Engineer: What are we designing against, and where do we start?

Analyst: The target is the Tfp pilus assembly protein PilF, possibly just one domain of it. The binder is an antibody Fv, a heavy and a light variable domain. Structures and outcomes alike, whether gains, losses or no change, are computational estimates, not measurements.

Target sequence: MPKPGTEGSSVHRKLPKVKRVQTDDERVDEDLKVAKFYMRDDNLPGAYLRAQDAVKTQPDYSAAHYALAEIAQKMKKKDEAIAEFQTYLKLDPDGERAKEAHKALDQLK

Starting Fv: VH: EVQLVESGGGLVKPGGSLKLSCAASGFTISDYFMSWVRQTPEKRLEWVAMIANDGDTTYYPDSVKGRFTISRDNAKNTLYLQMSSLRSEDTAMYYCARIGLPLNFDYWGQGTLVTVSA VL: DIQMTQSPASQSASLGESVTITCLASQTINNFLAWYQQKPGKSPQLLIYAADNLEDGVPSRFSGSGSGTKFSFKISSLQAEDFVSYYCQQSSSSSLTFGGGTKLEIK

Engineer: How does the starting design sit?

Analyst: I'll mark binder residues H: or L:, numbered straight along each chain; residues without a prefix are the target's. The modelled site is mostly helical. H:Phe33 packs against Pro45, Tyr48 and Leu49, with H:Met50 and H:Tyr59 also on Pro45. H:Asp54 and H:Asp56 form salt bridges with Lys77, though H:Asp54 also lies near the like-charged Glu80. H:Leu101 covers Arg50 and Asp53, and H:Leu103 covers Gly46. On the light chain, L:Phe32 sits among Val34, Phe37 and Tyr38, while the backbones of L:Ser91 and L:Ser92 hydrogen-bond to Asn43. This is the first parent.

Engineer: The first step pairs H: phenylalanine 33 to serine, in CDR-H1, with H: leucine 103 to isoleucine, in CDR-H3. What happens when the Pro45, Tyr48 and Leu49 contact and the Gly46 contact both change?

Analyst: The pair comes out far behind the parent in the prediction, and the model no longer places the binder with confidence. Serine is small and polar, so losing the aromatic surface is a likely contributor, but the two mutations can't be separated. The parent stays.

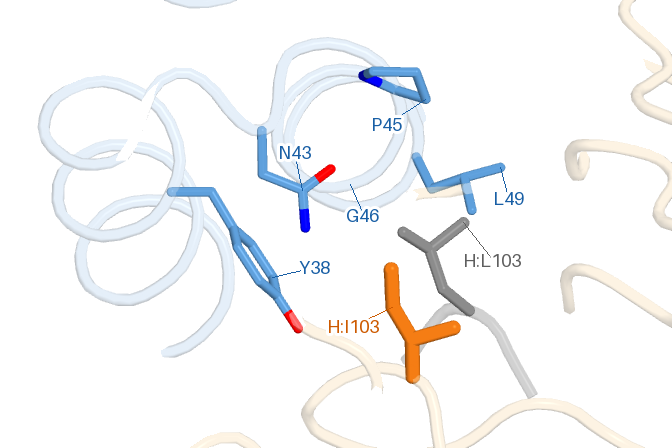
H: leucine 103 to isoleucine near Pro45, Gly46 and Leu49, with the old side chain gray, the new one orange and the target's residues blue. Only one of the repeated predictions is pictured each time, with dashes for its possible hydrogen bonds; the text counts only contacts that most of the models share.

Engineer: Next, H: leucine 101 to histidine joins H: leucine 103 to isoleucine, both in CDR-H3. The old leucines cover Arg50 with Asp53, and Gly46. Does the loop tolerate that?

Analyst: Not in the prediction: this step also lands far behind, without a trustworthy pose. Histidine is more polar than leucine, which may weaken the packing, but isoleucine could equally be at fault. The parent is unchanged.

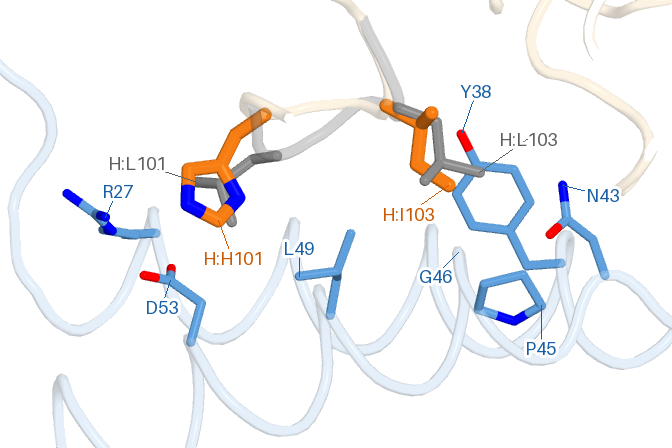
H: leucine 101 to histidine and H: leucine 103 to isoleucine, laid onto the earlier design's pose, near Gly46, Leu49 and Asp53.

Engineer: On the light chain, L: phenylalanine 32 to methionine in CDR-L1 removes the ring between Val34, Phe37 and Tyr38. L: serine 91 to tryptophan in CDR-L3 alters a residue whose backbone bonds to Tyr38 and Asn43. How do they fare?

Analyst: They come out far behind, and the predicted complex loses its definition. Tryptophan is much bulkier than serine and may not fit, while methionine gives up the aromatic ring. Either could matter, and the parent holds.

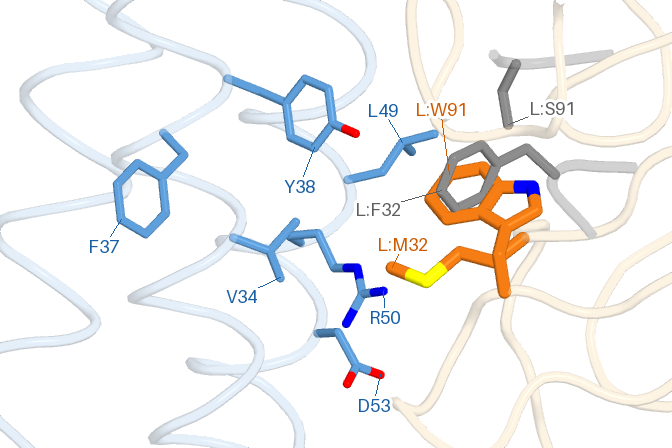
L: phenylalanine 32 to methionine and L: serine 91 to tryptophan near Val34, Phe37 and Tyr38.

Engineer: Now H: methionine 50 to valine, in CDR-H2 against Pro45, with L: serine 93 to aspartate, in CDR-L3 at the fringe of Asn43. Is that gentler?

Analyst: It still comes out behind, though not by the widest margin, so the parent remains. The pose shifts. H:Val50 keeps Pro45, and H:Asp93's light-chain counterpart, L:Asp93, only grazes Tyr38 and Asp41. H:Thr57 gains Leu44 and Pro45, and H:Tyr59 bonds to the backbone of Asp41, but the hydrogen bonds from H:Asn53 to Gln52 and H:Thr57 to Lys77 disappear. H:Asp54 also moves away from Glu80. Placing a negative charge near Asp41 may be part of the cost.

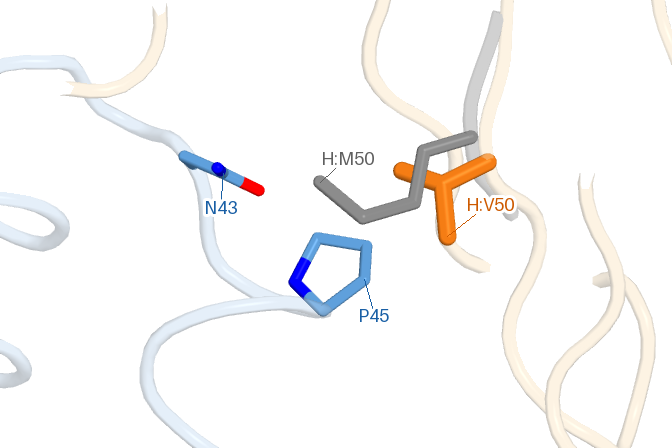
H: methionine 50 to valine near Asn43 and Pro45, with the old binder laid onto the new pose.

Engineer: Then L: serine 91 to glycine and L: serine 92 to threonine, neighbours in CDR-L3. Both old residues use their backbones to reach Asn43, and L:Ser91 also reaches Tyr38. Can such small changes matter?

Analyst: The prediction puts them far behind, with no dependable placement. Glycine is more flexible than serine, which may loosen a loop that binds through its backbone. That is only an inference, and threonine's share is unknown. The parent stands.

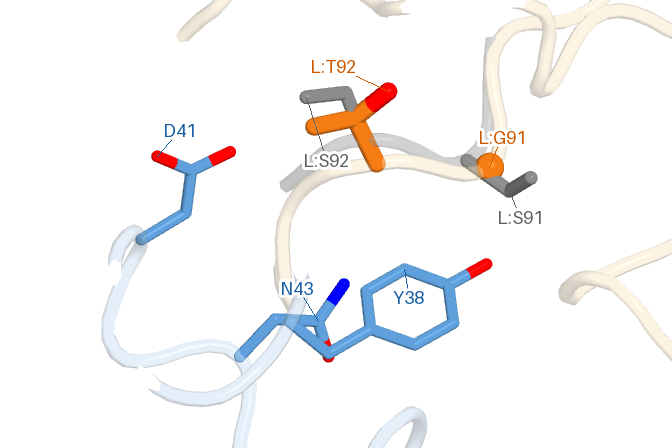
L: serine 91 to glycine and L: serine 92 to threonine, laid onto the earlier design's pose, near Tyr38, Asp41 and Asn43.

Engineer: Three mutations follow: H: aspartate 56 to serine in CDR-H2, which removes a salt bridge to Lys77; H: isoleucine 99 to arginine in CDR-H3, beside Leu49; and L: asparagine 53 to phenylalanine in CDR-L2, where the old residue has no steady contact. What is the verdict?

Analyst: The trio comes out far behind, and its pose can't be relied on. Serine cannot replace aspartate's charge opposite Lys77, a plausible part of the loss, but the other two changes confound it. The parent is kept.

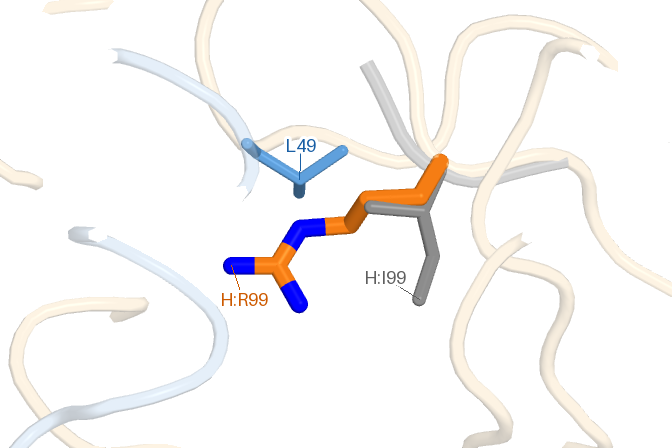
H: isoleucine 99 to arginine near Leu49, laid onto the earlier design's pose.

Engineer: What about a larger aromatic? H: phenylalanine 33 to tryptophan faces Pro45, Tyr48 and Leu49, and L: serine 92 to threonine changes a residue whose backbone bonds to Asn43.

Analyst: This step comes out behind, and the parent carries on. H:Trp33 keeps all three old contacts. L:Thr92 keeps its backbone bond and adds packing on Phe37, while the backbone of L:Ser93 gains a bond to Asn43. The contacts don't explain the drop.

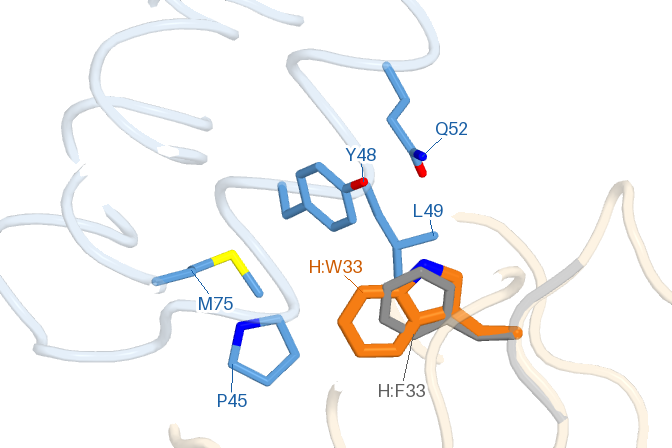
H: phenylalanine 33 to tryptophan near Pro45, Tyr48 and Leu49, with the old binder laid onto the new pose.

Engineer: Next, H: tyrosine 59 to glutamine, in CDR-H2 on Pro45, and H: leucine 101 to lysine, in CDR-H3 on Arg50 and Asp53. Could lysine exploit that aspartate?

Analyst: It does, yet the pair comes out behind and the parent keeps its place. H:Lys101 forms a salt bridge with Asp53 and packs on Leu49 and Arg50, but it also sits near two like charges, Arg27 and Arg50. That repulsion may offset the gain. H:Gln59 still rests on Pro45.

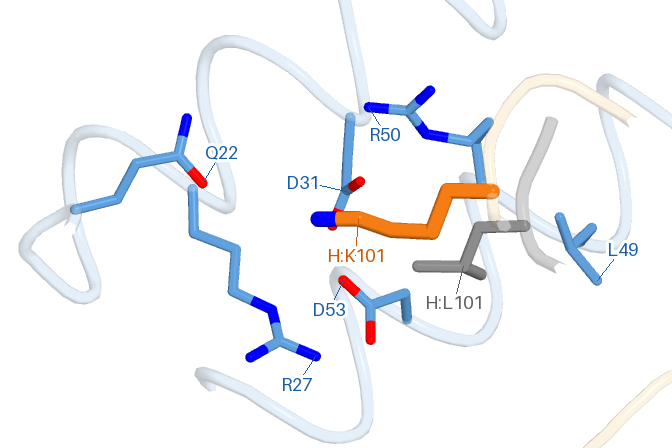
H: leucine 101 to lysine near Arg27, Arg50 and Asp53.

Engineer: Now three together: H: leucine 103 to isoleucine, off Gly46; L: phenylalanine 32 to valine, among Val34, Phe37 and Tyr38; and L: serine 91 to phenylalanine, where the backbone bonds to Tyr38 and Asn43. Where does this land?

Analyst: Far behind in the prediction, with the arrangement at the interface left uncertain. Valine is smaller than phenylalanine and has no ring, so it probably fills the Phe37 and Tyr38 area less well. The blame can't be divided, and the parent stays.

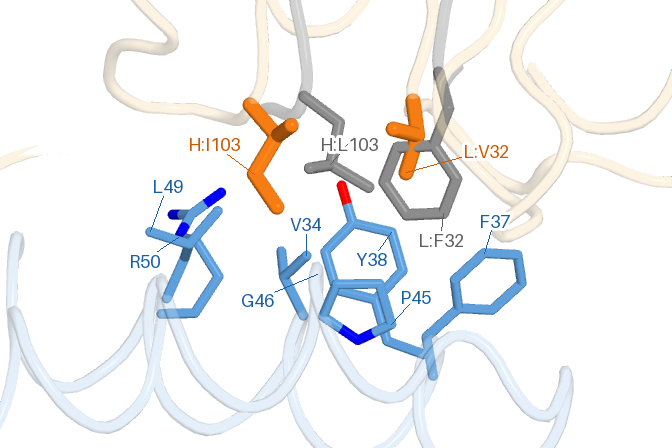
H: leucine 103 to isoleucine and L: phenylalanine 32 to valine near Val34, Phe37, Tyr38 and Gly46.

Engineer: L: phenylalanine 32 to isoleucine tries a larger aliphatic against the same three residues, alongside L: serine 93 to leucine, next to Asn43. Is the extra bulk enough?

Analyst: The pair comes out far behind, again with no pose worth trusting. Isoleucine is greasy but not aromatic, which may be what the site misses; the leucine could also contribute. No change to the parent.

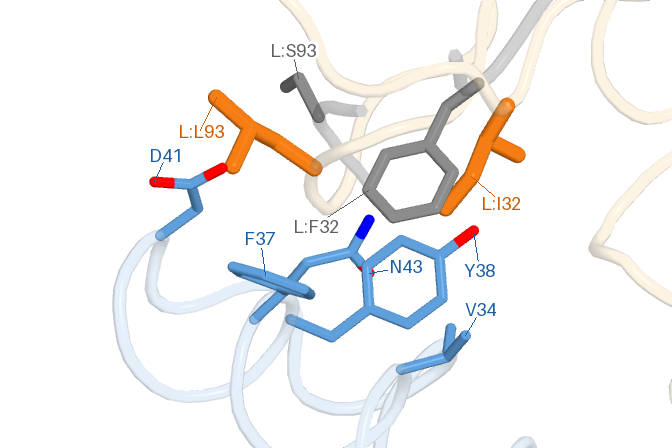
L: phenylalanine 32 to isoleucine and L: serine 93 to leucine, laid onto the earlier design's pose, near Phe37, Tyr38 and Asn43.

Engineer: Then keep the ring: L: phenylalanine 32 to tyrosine, on Val34, Phe37 and Tyr38, with L: serine 91 to aspartate, at the backbone bonds to Tyr38 and Asn43.

Analyst: Even so, the prediction places it far behind, and the model can't settle the interface. Tyrosine adds a polar hydroxyl and aspartate a negative charge, and either may be unwelcome. The parent survives.

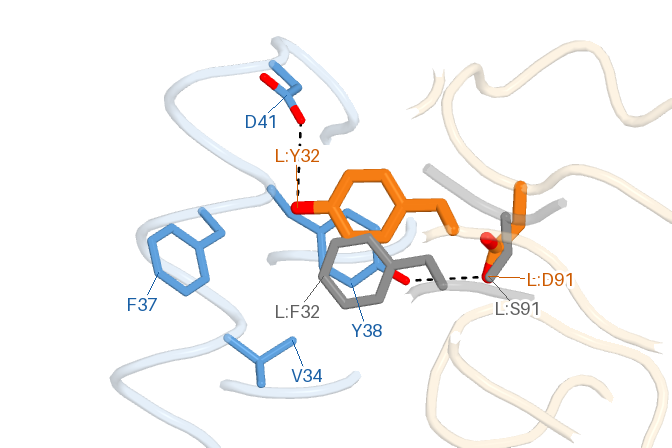
L: phenylalanine 32 to tyrosine and L: serine 91 to aspartate near Val34, Phe37, Tyr38 and Asp41.

Engineer: The next trio is H: asparagine 53 to tyrosine in CDR-H2, which bonds to Gln52; L: asparagine 30 to tryptophan in CDR-L1, at the edge of Phe37; and L: serine 91 to isoleucine, at Tyr38 and Asn43. Do bigger side chains help?

Analyst: They come out far behind, without a well-defined complex. Three polar residues become much bulkier at once, so crowding is a reasonable guess, but no single culprit emerges. The parent remains.

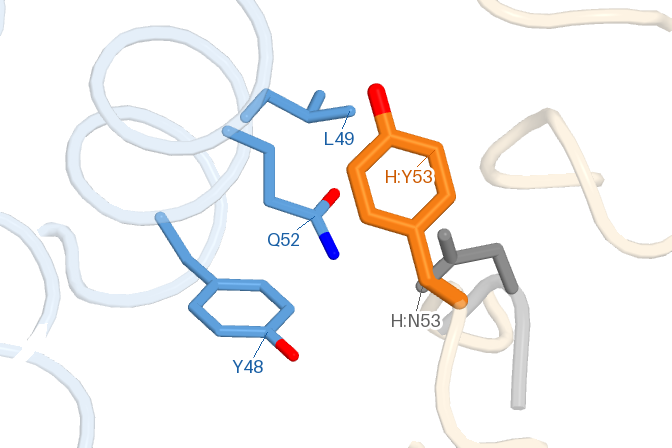
H: asparagine 53 to tyrosine, laid onto the earlier design's pose, near Tyr48, Leu49 and Gln52.

Engineer: H: phenylalanine 33 to threonine, on Pro45, Tyr48 and Leu49, comes with H: glycine 100 to aspartate, in CDR-H3 close to Leu49. What does the model say?

Analyst: Far behind, and the binding mode is unclear. Threonine lacks the ring that covers those residues, a likely weakness, although the new charge at H:100 may also hurt. The parent is retained.

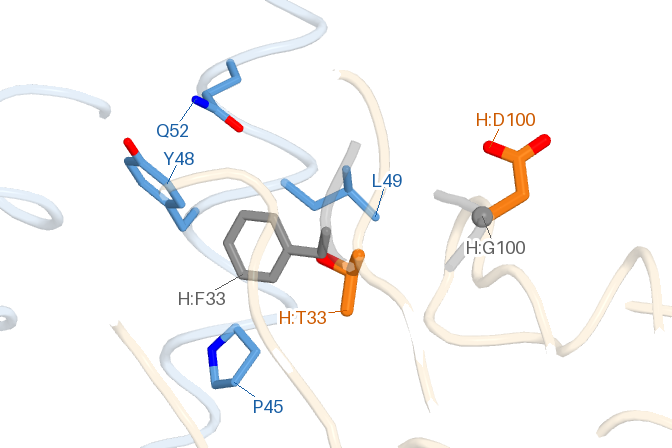
H: phenylalanine 33 to threonine and H: glycine 100 to aspartate near Pro45, Tyr48 and Leu49.

Engineer: Now L: phenylalanine 32 to arginine, on Val34, Phe37 and Tyr38, with L: serine 94 to tyrosine, in CDR-L3 on Pro45.

Analyst: This comes out far behind too, with no convincing pose. Arginine's charge suits a largely hydrophobic patch poorly, though the tyrosine is not cleared. The parent doesn't move.

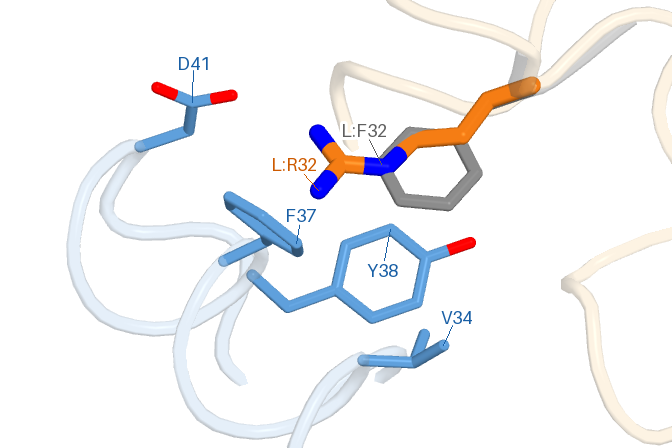
L: phenylalanine 32 to arginine, laid onto the earlier design's pose, near Val34, Phe37 and Tyr38.

Engineer: H: alanine 52 to serine, in CDR-H2 without a steady contact, is paired with H: proline 102 to aspartate, in CDR-H3 at the margin of Tyr38 and Arg50. Does a charge belong there?

Analyst: The pair comes out ahead in the prediction and becomes the new parent. H:Asp102 forms a salt bridge with Arg50 and both bonds to and packs on Tyr38, while H:Ser52 merely skims Lys77. H:Leu103 also gains Pro45. Bonds from H:Asn53 to Gln52, H:Thr57 to Lys77 and the L:Ser91 backbone to Tyr38 are lost. The opposite charge facing Arg50 is the likeliest benefit, though the pair isn't split.

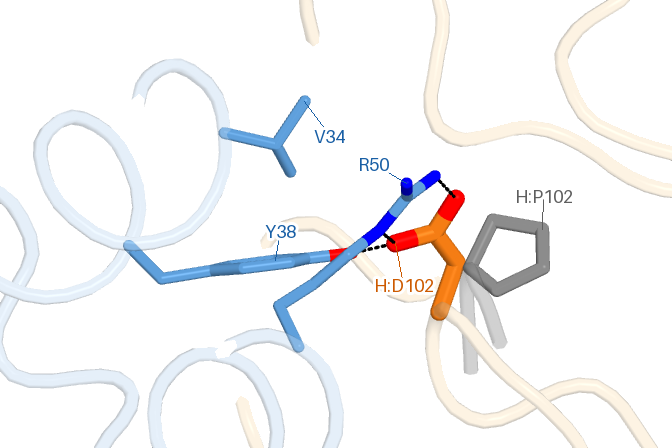
H: proline 102 to aspartate near Val34, Tyr38 and Arg50.

Engineer: From this parent, H: threonine 57 to asparagine in CDR-H2 starts from slight contact with Met75 and Lys77. L: serine 92 to lysine in CDR-L3 starts from a backbone bond to Asn43. Is there more to gain?

Analyst: Yes, the step comes out ahead, and both mutations carry forward into the parent. H:Asn57 bonds to Lys77 and to the backbone of Met75, and packs on Met75. L:Lys92 keeps its backbone bond and adds packing and a salt bridge with Asp41. Complementary charge there probably helps, but the shares are unknown.

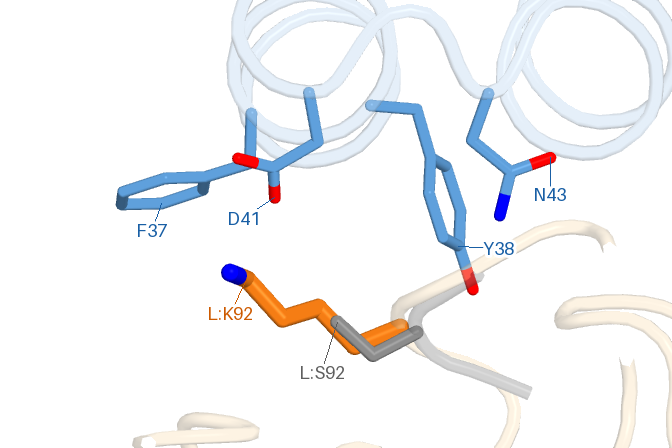
L: serine 92 to lysine near Phe37, Asp41 and Asn43.

Engineer: Next come H: isoleucine 29 to phenylalanine in CDR-H1, with no steady contact; H: asparagine 53 to glutamine in CDR-H2, now only near Tyr48 and Gln52; and H: glycine 100 to glutamate in CDR-H3, just brushing Leu49.

Analyst: The trio comes out ahead and becomes the parent. H:Gln53 hydrogen-bonds to Gln52, perhaps because its longer side chain reaches better. H:Phe29 still has no steady contact and H:Glu100 still only brushes Leu49, so their contributions are unclear.

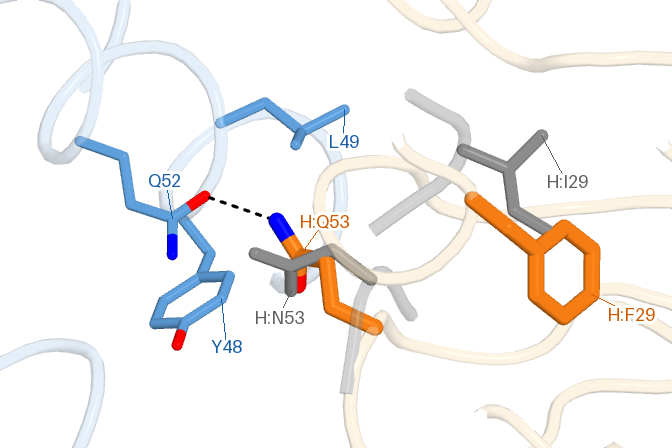
H: asparagine 53 to glutamine and H: isoleucine 29 to phenylalanine near Tyr48, Leu49 and Gln52.

Engineer: So which design is best overall?

Analyst: This last one, with all seven mutations from the three steps that come out ahead. It is predicted to be far better than the start, with a confident modelled interface.

Final Fv: VH: EVQLVESGGGLVKPGGSLKLSCAASGFTFSDYFMSWVRQTPEKRLEWVAMISQDGDNTYYPDSVKGRFTISRDNAKNTLYLQMSSLRSEDTAMYYCARIELDLNFDYWGQGTLVTVSA VL: DIQMTQSPASQSASLGESVTITCLASQTINNFLAWYQQKPGKSPQLLIYAADNLEDGVPSRFSGSGSGTKFSFKISSLQAEDFVSYYCQQSKSSSLTFGGGTKLEIK

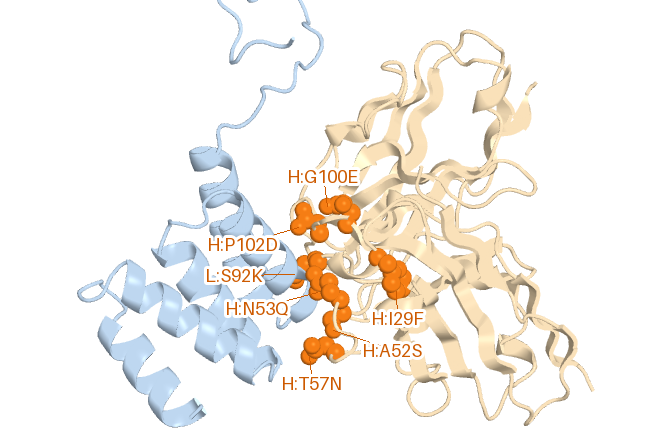
The whole final complex, with the target pale blue, the binder pale orange and the side chains that differ from the start shown as orange spheres.

Engineer: What does this target want from a binder?

Analyst: The predictions favor a hydrophobic core with charges matched around it. At H:33, keep phenylalanine on Pro45, Tyr48 and Leu49: the sets with serine or threonine fall far behind, and the one with tryptophan falls behind despite the same contacts. At L:32, keep phenylalanine on Val34, Phe37 and Tyr38; methionine, valine, isoleucine, tyrosine and arginine all appear in sets that fall far behind. Leucine at H:101 and H:103 also looks worth keeping. Every one of these tests includes another mutation, so the evidence is suggestive.

Around that core, acids suit the basic residues: H:Asp102 meets Arg50, and H:Asp54 meets Lys77. L:Lys92 answers Asp41. Polar side chains serve at H:53, where glutamine reaches Gln52, and at H:57, where asparagine holds Met75 and Lys77. Leave L:91 as serine, since all five replacements sit in sets that fall far behind, though never alone.

Avoid swapping the core aromatics for small or charged residues, and check for like charges nearby: H:Lys101 gains Asp53 but also faces two arginines. H:100 gives no clear rule, because aspartate sits in a losing pair and glutamate in a winning trio.